Target, thioredoxin-3: MSKVIHVTSNEELDKYLQHQRVVVDFSAEWCGPCRAIAPVFDKLSNEFTTFTFVHVDIDKVNTHPIVKEIRSVPTFYFYVNGAKVSEFSGANEATLRSTLEANI

Starting binder, a 117-residue nanobody (VHH): QVQLVESGGGLVQAGGSLRLSCAASGITFSDYAMAWYRQDPGKQRALVARIYIDGSTDYDDSVKGRFTISRDNAKNTVHLQMNSLKPEDTAVYYCNARNDDFAEFYWGQGTQVTVSS

Structure prediction before any mutation:
Amino acid sequence: MSKVIHVTSNEELDKYLQHQRVVVDFSAEWCGPCRAIAPVFDKLSNEFTTFTFVHVDIDKVNTHPIVKEIRSVPTFYFYVNGAKVSEFSGANEATLRSTLEANI
Amino acid sequence: QVQLVESGGGLVQAGGSLRLSCAASGITFSDYAMAWYRQDPGKQRALVARIYIDGSTDYDDSVKGRFTISRDNAKNTVHLQMNSLKPEDTAVYYCNARNDDFAEFYWGQGTQVTVSS
Repeated sequence: MSKVIHVTSNEELDKYLQHQRVVVDFSAEWCGPCRAIAPVFDKLSNEFTTFTFVHVDIDKVNTHPIVKEIRSVPTFYFYVNGAKVSEFSGANEATLRSTLEANI
Repeated sequence: QVQLVESGGGLVQAGGSLRLSCAASGITFSDYAMAWYRQDPGKQRALVARIYIDGSTDYDDSVKGRFTISRDNAKNTVHLQMNSLKPEDTAVYYCNARNDDFAEFYWGQGTQVTVSS
């Protein structure tokens, strides 16, 4: 059962960014690599239960200040206690897992 | 550094025409699908028209028959010819560039279009 939260508004994104540990997948429907990593993100949401897993479609939530920074997809941002602590781009499962592990 | 610079916006009376232009630099322009989006106050940006690298086009239903998107790969420009303008076309219009293969995208800074009744 996926625990990934698919936000659809600026306000929803802001709400979940207030959680203690957050990983955000910035994604787009036209992005092949985004579709490829999505099952991995779903799987990890069940393994790393201290993290809130959030998915953002950058074409639908495109005025948020954080989304305006994104230039490629997928991009993953990691927040701890409201502060961004890490980021990377690309559909890399190993990097996604190791970054989650580093921020437990 | 990638830049998309819009021009051609302004104030026009209903029934009039405007031609928006977007000049792109810092990309291999012919590899990008180009688009125009519009933003209404308090809303997300919504697609108006897109022109793909093969020249095919998509339009929002509200602008079909009135707006035409075109590109000039030699000049690295995309245009939106806006005819039969209505007050409801009033918005900030943004240029967008998208490369599906590299999963990259860019936005311009926007140009205001105001259609008076």

The site comprised target W30–P33, which spans the thioredoxin active-site motif, the target loop I70–V73, and a neighbouring patch around I58–T63. In the binder's CDR3, A103 and F105 formed backbone-to-backbone hydrogen bonds with target V73 and R71, respectively, while R98 lay against target W30 and Y106 against target R71. In the framework, Q44 hydrogen-bonded to target N10, N62 and T63. Binder R45 bonded through its backbone to target N62 and sat near the like charge of target K68.

Residues are numbered sequentially along each chain, not by an antibody scheme. All structures and binding effects described here were computed, and none was measured. Each trial applied one or more swaps to the best binder so far, called the parent sequence.

In trial 1, predicted binding after R98Q/F105P was far weaker. Binder R98 had touched target W30, and F105 had nestled among target W30, I58, I70, R71 and S72, but the variant could not be placed reliably on the target. Proline lacks both an aromatic ring and a backbone NH, so it may have disturbed the packing and the backbone pairing, although the two swaps were not tested separately.

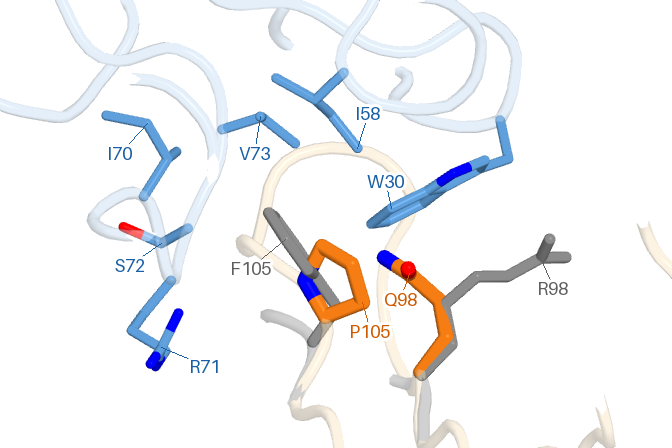
R98Q/F105P overlaid on the parent pose by target W30, I58 and I70–V73, with old side chains gray, new ones orange and target residues blue. Dashes in these pictures mark polar contacts in a single prediction; the text goes by what most predictions agree on, which may be fewer bonds.

In trial 2, A103S in the binder was expected to lower affinity for the target sharply. The alanine had rested against target V73, whereas serine yielded no dependable model of the complex. A hydroxyl is costly to bury without a partner and probably suited this nonpolar surface poorly.

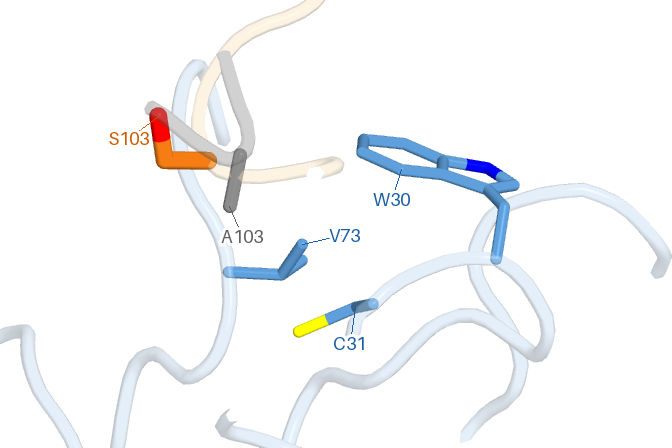
A103S overlaid on the parent pose, with target W30, C31 and V73.

By the model's reckoning, the A103F variant of trial 3 was a stronger binder than the parent sequence. Phenylalanine kept the backbone bond and the contact with target V73, and also reached target W30, C31 and P33. The ring presumably covered a hydrophobic patch that a methyl group had left exposed. A103F was carried forward.

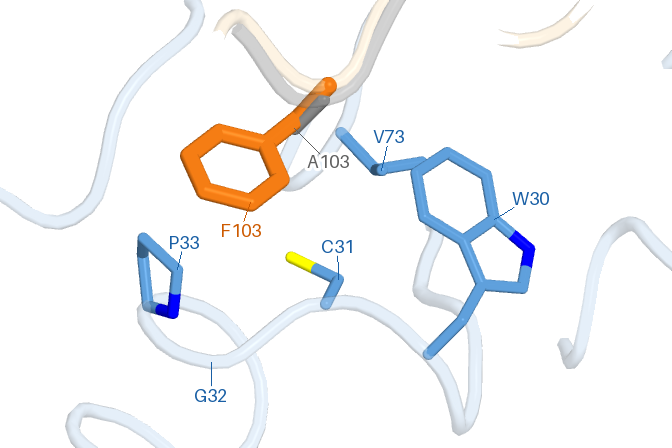
A103F beside target W30–P33 and V73.

In trial 4, given F103N, computed binding to the target dropped steeply. The ring that had spanned target W30, C31, P33 and V73 was gone, and no trustworthy bound arrangement emerged. As with serine, a polar group seemed a poor match for this patch.

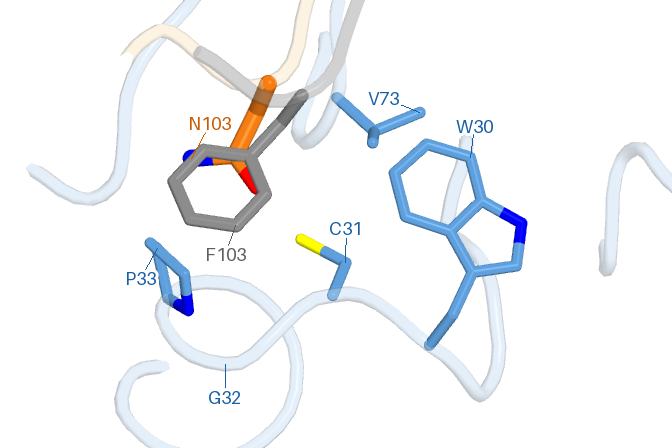
F103N with target W30–P33 and V73.

Modelled binding strength for the N99G/F103R variant of trial 5 seemed much lower than for the parent sequence. Binder N99 had only grazed target W30, while F103 had covered the patch beside it. The variant's position on the target was uncertain. Arginine would bring charge to a nonpolar surface and glycine could loosen CDR3, and either might have contributed.

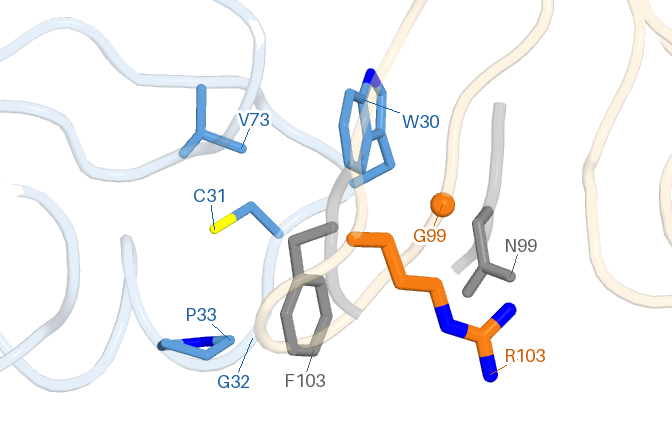
N99G/F103R near target W30–P33 and V73.

With F103V/F105W in trial 6, predicted binding came out far weaker than for the parent sequence. Both phenylalanines had leaned on target W30, and without them the binder had no well-defined placement. Valine may have been too short at 103, or tryptophan too bulky at 105. Keeping both positions hydrophobic was evidently not enough.

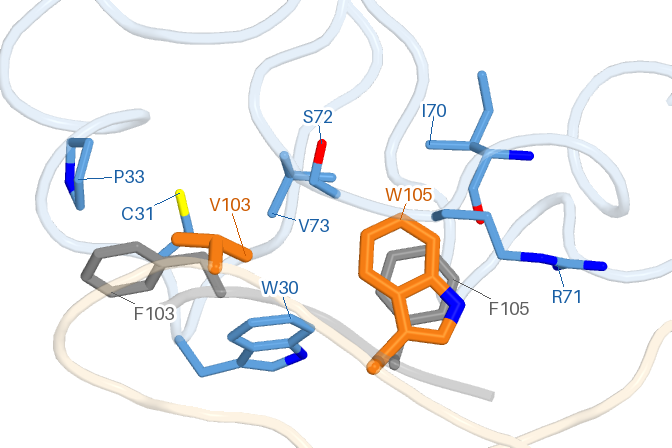
F103V/F105W among target W30, C31, P33 and I70–V73.

In trial 7, computed binding after D100Y was about the same. The aspartate had scarcely reached target W30, whereas tyrosine lay against it. Binder R98 also gained a salt bridge to target D59, and binder F105 a contact with target V73. These additions brought no clear net benefit, and the swap was not kept.

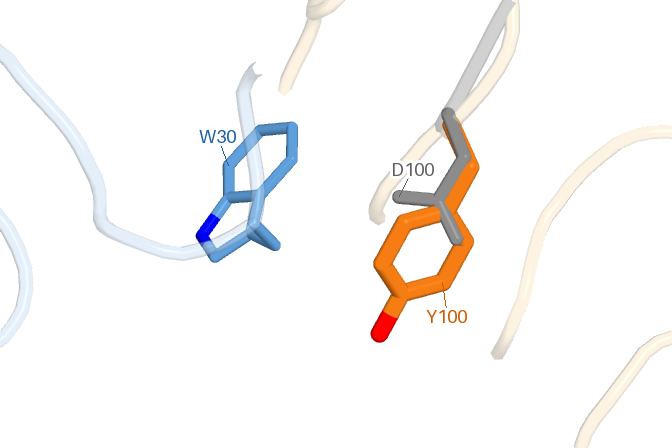
D100Y next to target W30.

In trial 8, F105E was expected to reduce affinity greatly. No reliable complex was obtained to compare with the phenylalanine's contacts at target W30, I58 and I70–S72. Although target R71 offered a positive charge nearby, losing the ring and placing a carboxylate among tryptophan and isoleucine side chains probably outweighed any attraction.

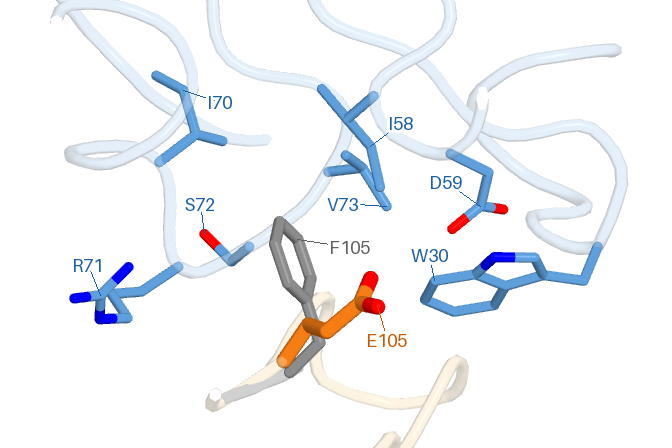
F105E overlaid on the parent pose, with target W30, I58, D59 and I70–V73.

The F103T/F105N variant of trial 9 was, by the model's reckoning, a much weaker binder than the parent sequence. Small polar side chains replaced both rings that had lain between target W30 and the I70–V73 loop, and the model found no convincing way to seat the binder. This agreed with the earlier polar swaps at each position.

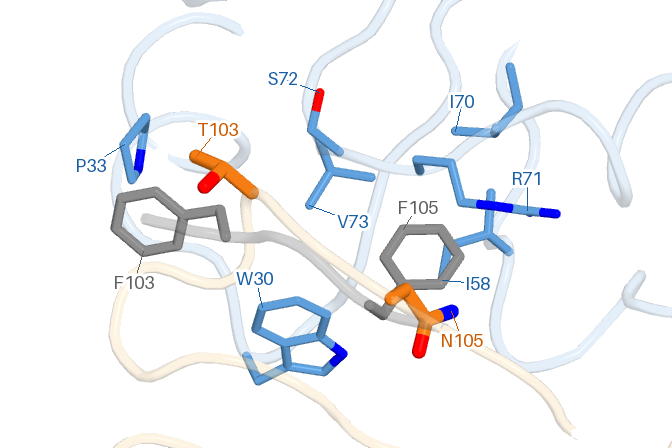
F103T/F105N overlaid on the parent pose, with target W30, P33, I58 and I70–V73.

Given F103W in trial 10, predicted binding fell sharply. Tryptophan retained the contacts with target W30, C31, P33 and V73, along with the backbone bond. In the framework, however, binder Q44 lost its hydrogen bonds to target N10 and the N62 backbone, and its contact with target V61. The larger ring may have shifted the whole binder, so that a swap in CDR3 carried a cost elsewhere.

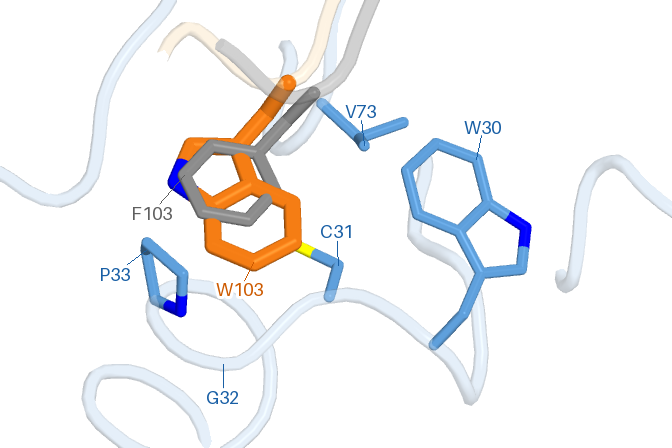
F103W beside target W30–P33 and V73.

In trial 11, modelled binding strength for the F103L variant seemed lower than for the parent sequence. Leucine touched the same target residues as phenylalanine and kept the backbone bond to target V73, so the contacts alone did not explain the loss. A branched aliphatic group may fit less closely than a flat ring against target W30 and P33.

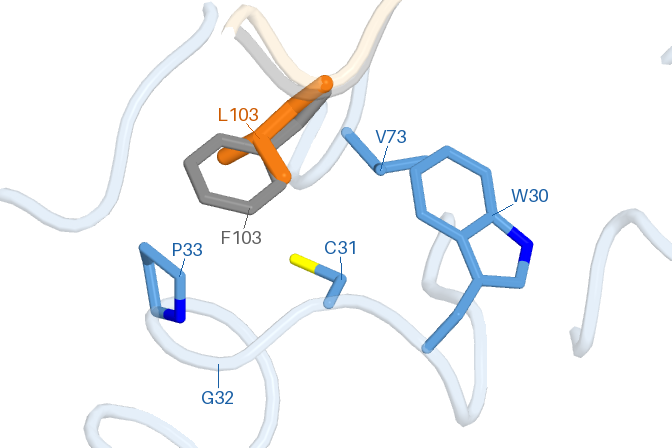
F103L with target W30–P33 and V73.

With E104Y in trial 12, computed binding came out weaker than for the parent sequence. The glutamate had made only glancing contact with target W30, R71 and S72, while tyrosine settled against S72. The firmer contact did not help, and nothing in the contacts accounted for the decline.

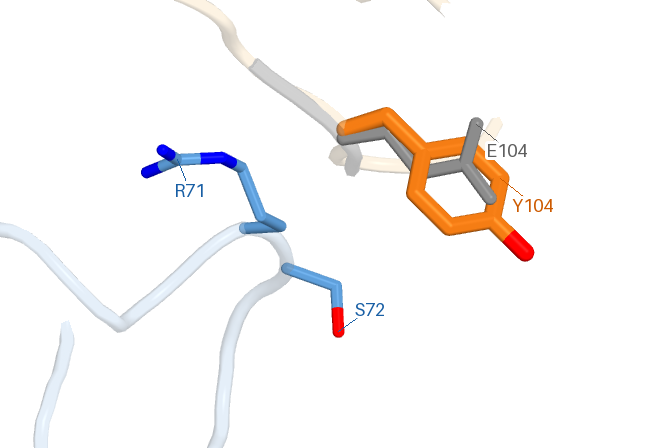
E104Y near target R71 and S72.

In trial 13, predicted binding after E104W was essentially unchanged, and the swap was not retained. Like tyrosine, tryptophan exchanged the glutamate's marginal contacts for packing against target S72. Both aromatics removed the charge and reached the same residue yet fared differently, so neither feature alone seemed to decide the outcome.

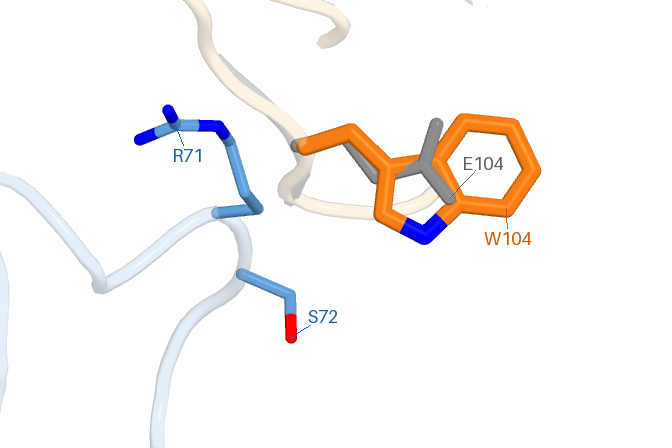
E104W near target R71 and S72.

In trial 14, D100I in the binder was expected to lower affinity substantially. Isoleucine pressed against target W30, which the aspartate had merely brushed. Tyrosine had done so without penalty, so this contact did not explain the result. One possibility is that a β-branched residue disfavoured the bound shape of CDR3.

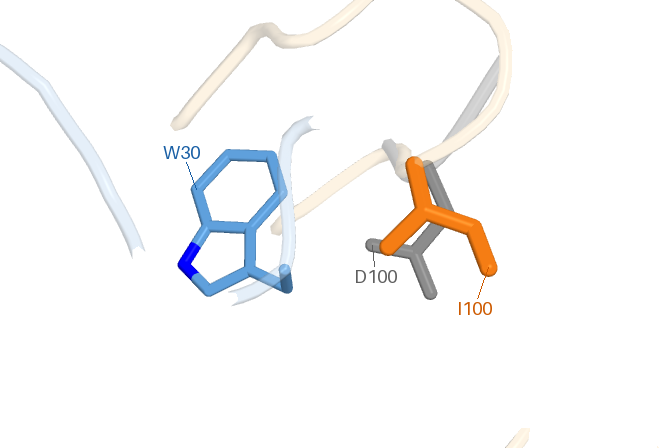
D100I next to target W30.

By the model's reckoning, the D58E/E104L variant of trial 15 bound more strongly than the parent sequence. Binder position 58, in CDR2, had no persistent contact with the target before or after. Leucine at 104 rested on target S72, in place of the glutamate's light contacts with target W30, R71 and S72. Leucine may have fitted there better than the aromatics, but neither swap was tested alone, and an indirect effect of D58E remained possible. Both were carried forward.

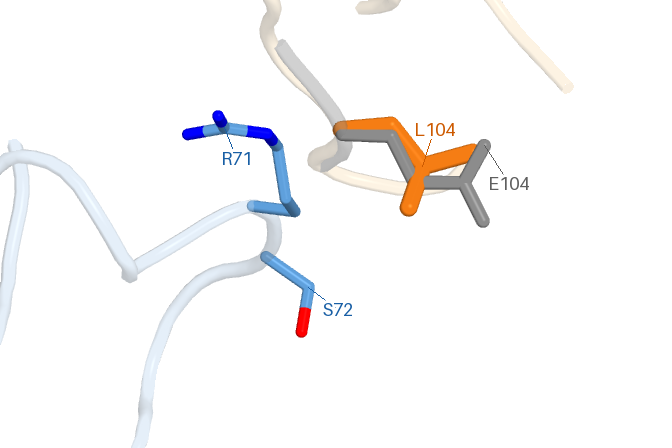
E104L with target R71 and S72.

In trial 16, given D100N/L104V, computed binding dropped far below that of the new parent sequence. Asparagine skimmed target W30 as aspartate had, and valine met target S72 as leucine had. The contacts thus offered no explanation. The lost charge at 100 or the shorter, β-branched side chain at 104 could have altered the loop.

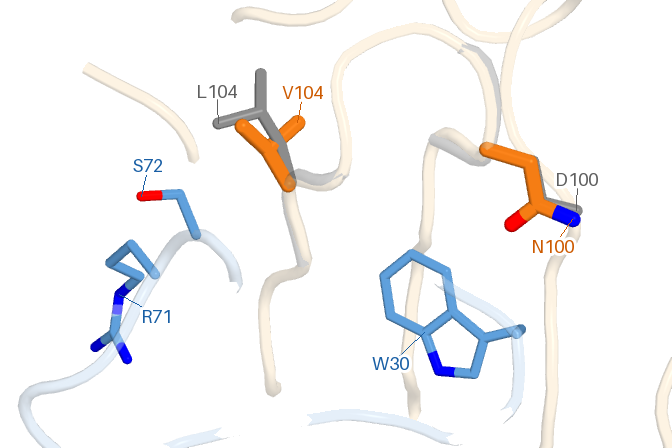
D100N/L104V with target W30, R71 and S72.

Predicted binding strength for the L104V/F105M variant of trial 17 seemed far lower than for the parent sequence. Valine again touched target S72. Methionine kept the backbone bond to target R71 and most of the ring's neighbours, but traded target I70 for V73, and binder framework residue W107 lost a contact with target N62. A flexible chain may have filled the space less well than a ring, though L104V, shared with the previous trial, could also have been responsible.

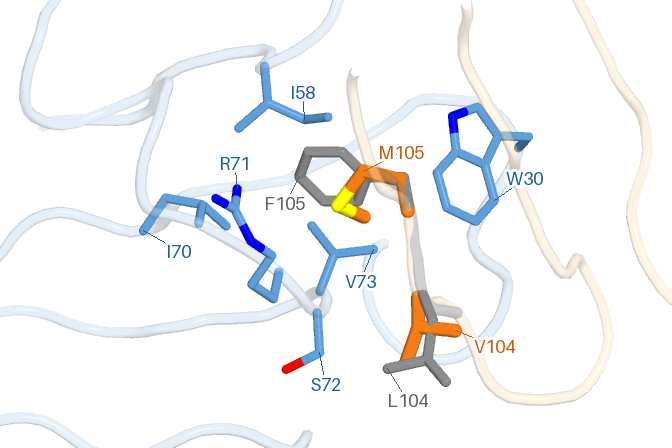
L104V/F105M among target W30, I58 and I70–V73.

With F105Y/Y106Q in trial 18, modelled binding came out much weaker than for the parent sequence. Tyrosine at 105 kept the backbone bond and the contacts with target W30, I58 and R71, but lost those with I70 and S72. Glutamine at 106 stayed against target R71 and added a hydrogen bond to it. That bond apparently did not compensate for the extra hydroxyl at 105, the missing ring at 106, or both.

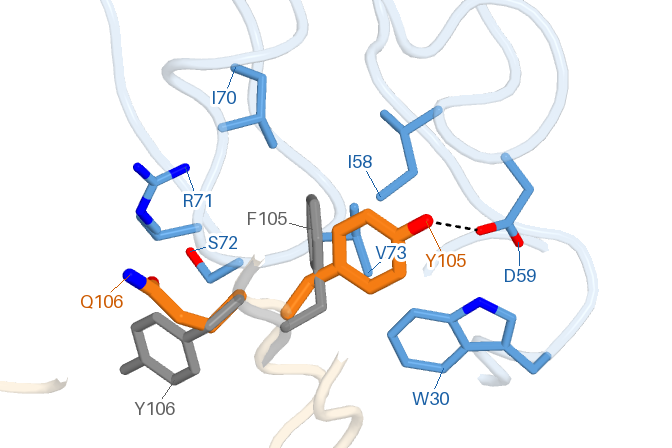
F105Y/Y106Q among target W30, I58, D59 and I70–V73.

In trial 19, predicted binding after D100P/F105T was far weaker. Binder D100 had lain at the fringe of target W30 and F105 had sat among target W30, I58 and I70–S72, but the variant gave no credible bound structure. Proline could have constrained the loop unfavourably, and threonine was probably too small and polar to replace the ring. Their effects could not be separated.

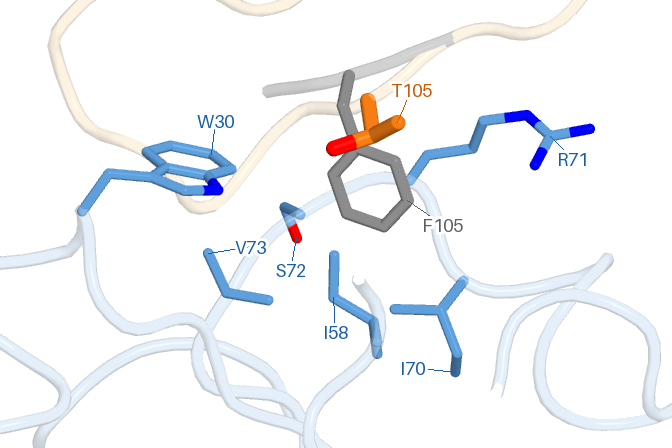
F105T overlaid on the parent pose, with target W30, I58 and I70–V73.

The best design overall was that of trial 15, carrying D58E/A103F/E104L. It was predicted to bind far more strongly than the starting nanobody, and its interface was modelled with confidence.

Final binder: QVQLVESGGGLVQAGGSLRLSCAASGITFSDYAMAWYRQDPGKQRALVARIYIDGSTEYDDSVKGRFTISRDNAKNTVHLQMNSLKPEDTAVYYCNARNDDFFLFYWGQGTQVTVSS

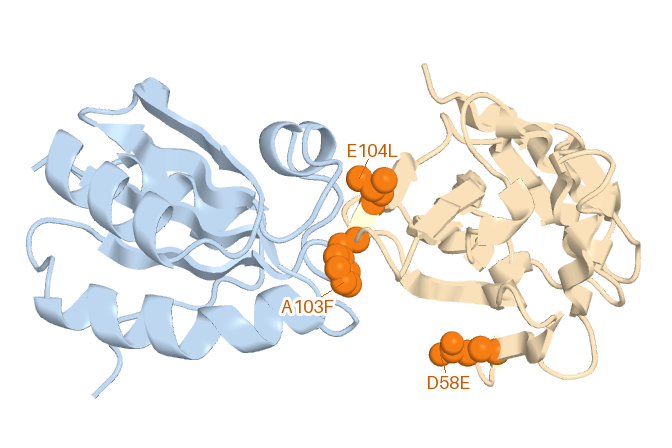
The whole final complex, with the target pale blue, the binder pale orange and the side chains changed by D58E/A103F/E104L as orange spheres.

The predictions favoured a CDR3 that paired its backbone with target R71 and V73 and presented two phenylalanines to target W30. At binder position 103, facing target C31, P33 and V73, phenylalanine was the best residue tried: alanine and leucine were weaker, and tryptophan, serine and asparagine much weaker. At binder position 105, facing target I58 and I70, every variant lacking phenylalanine fared far worse, although only glutamate was tested alone. At 104, beside target S72, the preferred design had leucine, together with glutamate at binder position 58. Around this core, binder R98 lay on target W30 and Y106 on target R71, while framework Q44, R45 and W107 engaged the patch around target N62.

The predictions argued against polar, charged or oversized side chains at 103, against replacing F105, and against isoleucine at 100 or tyrosine at 104. Valine at 104 was also suspect, though seen only in paired swaps. Added contacts at the edge of the site did not reliably improve predicted binding, which was strongest when both phenylalanines were seated and the framework hydrogen bonds stayed intact.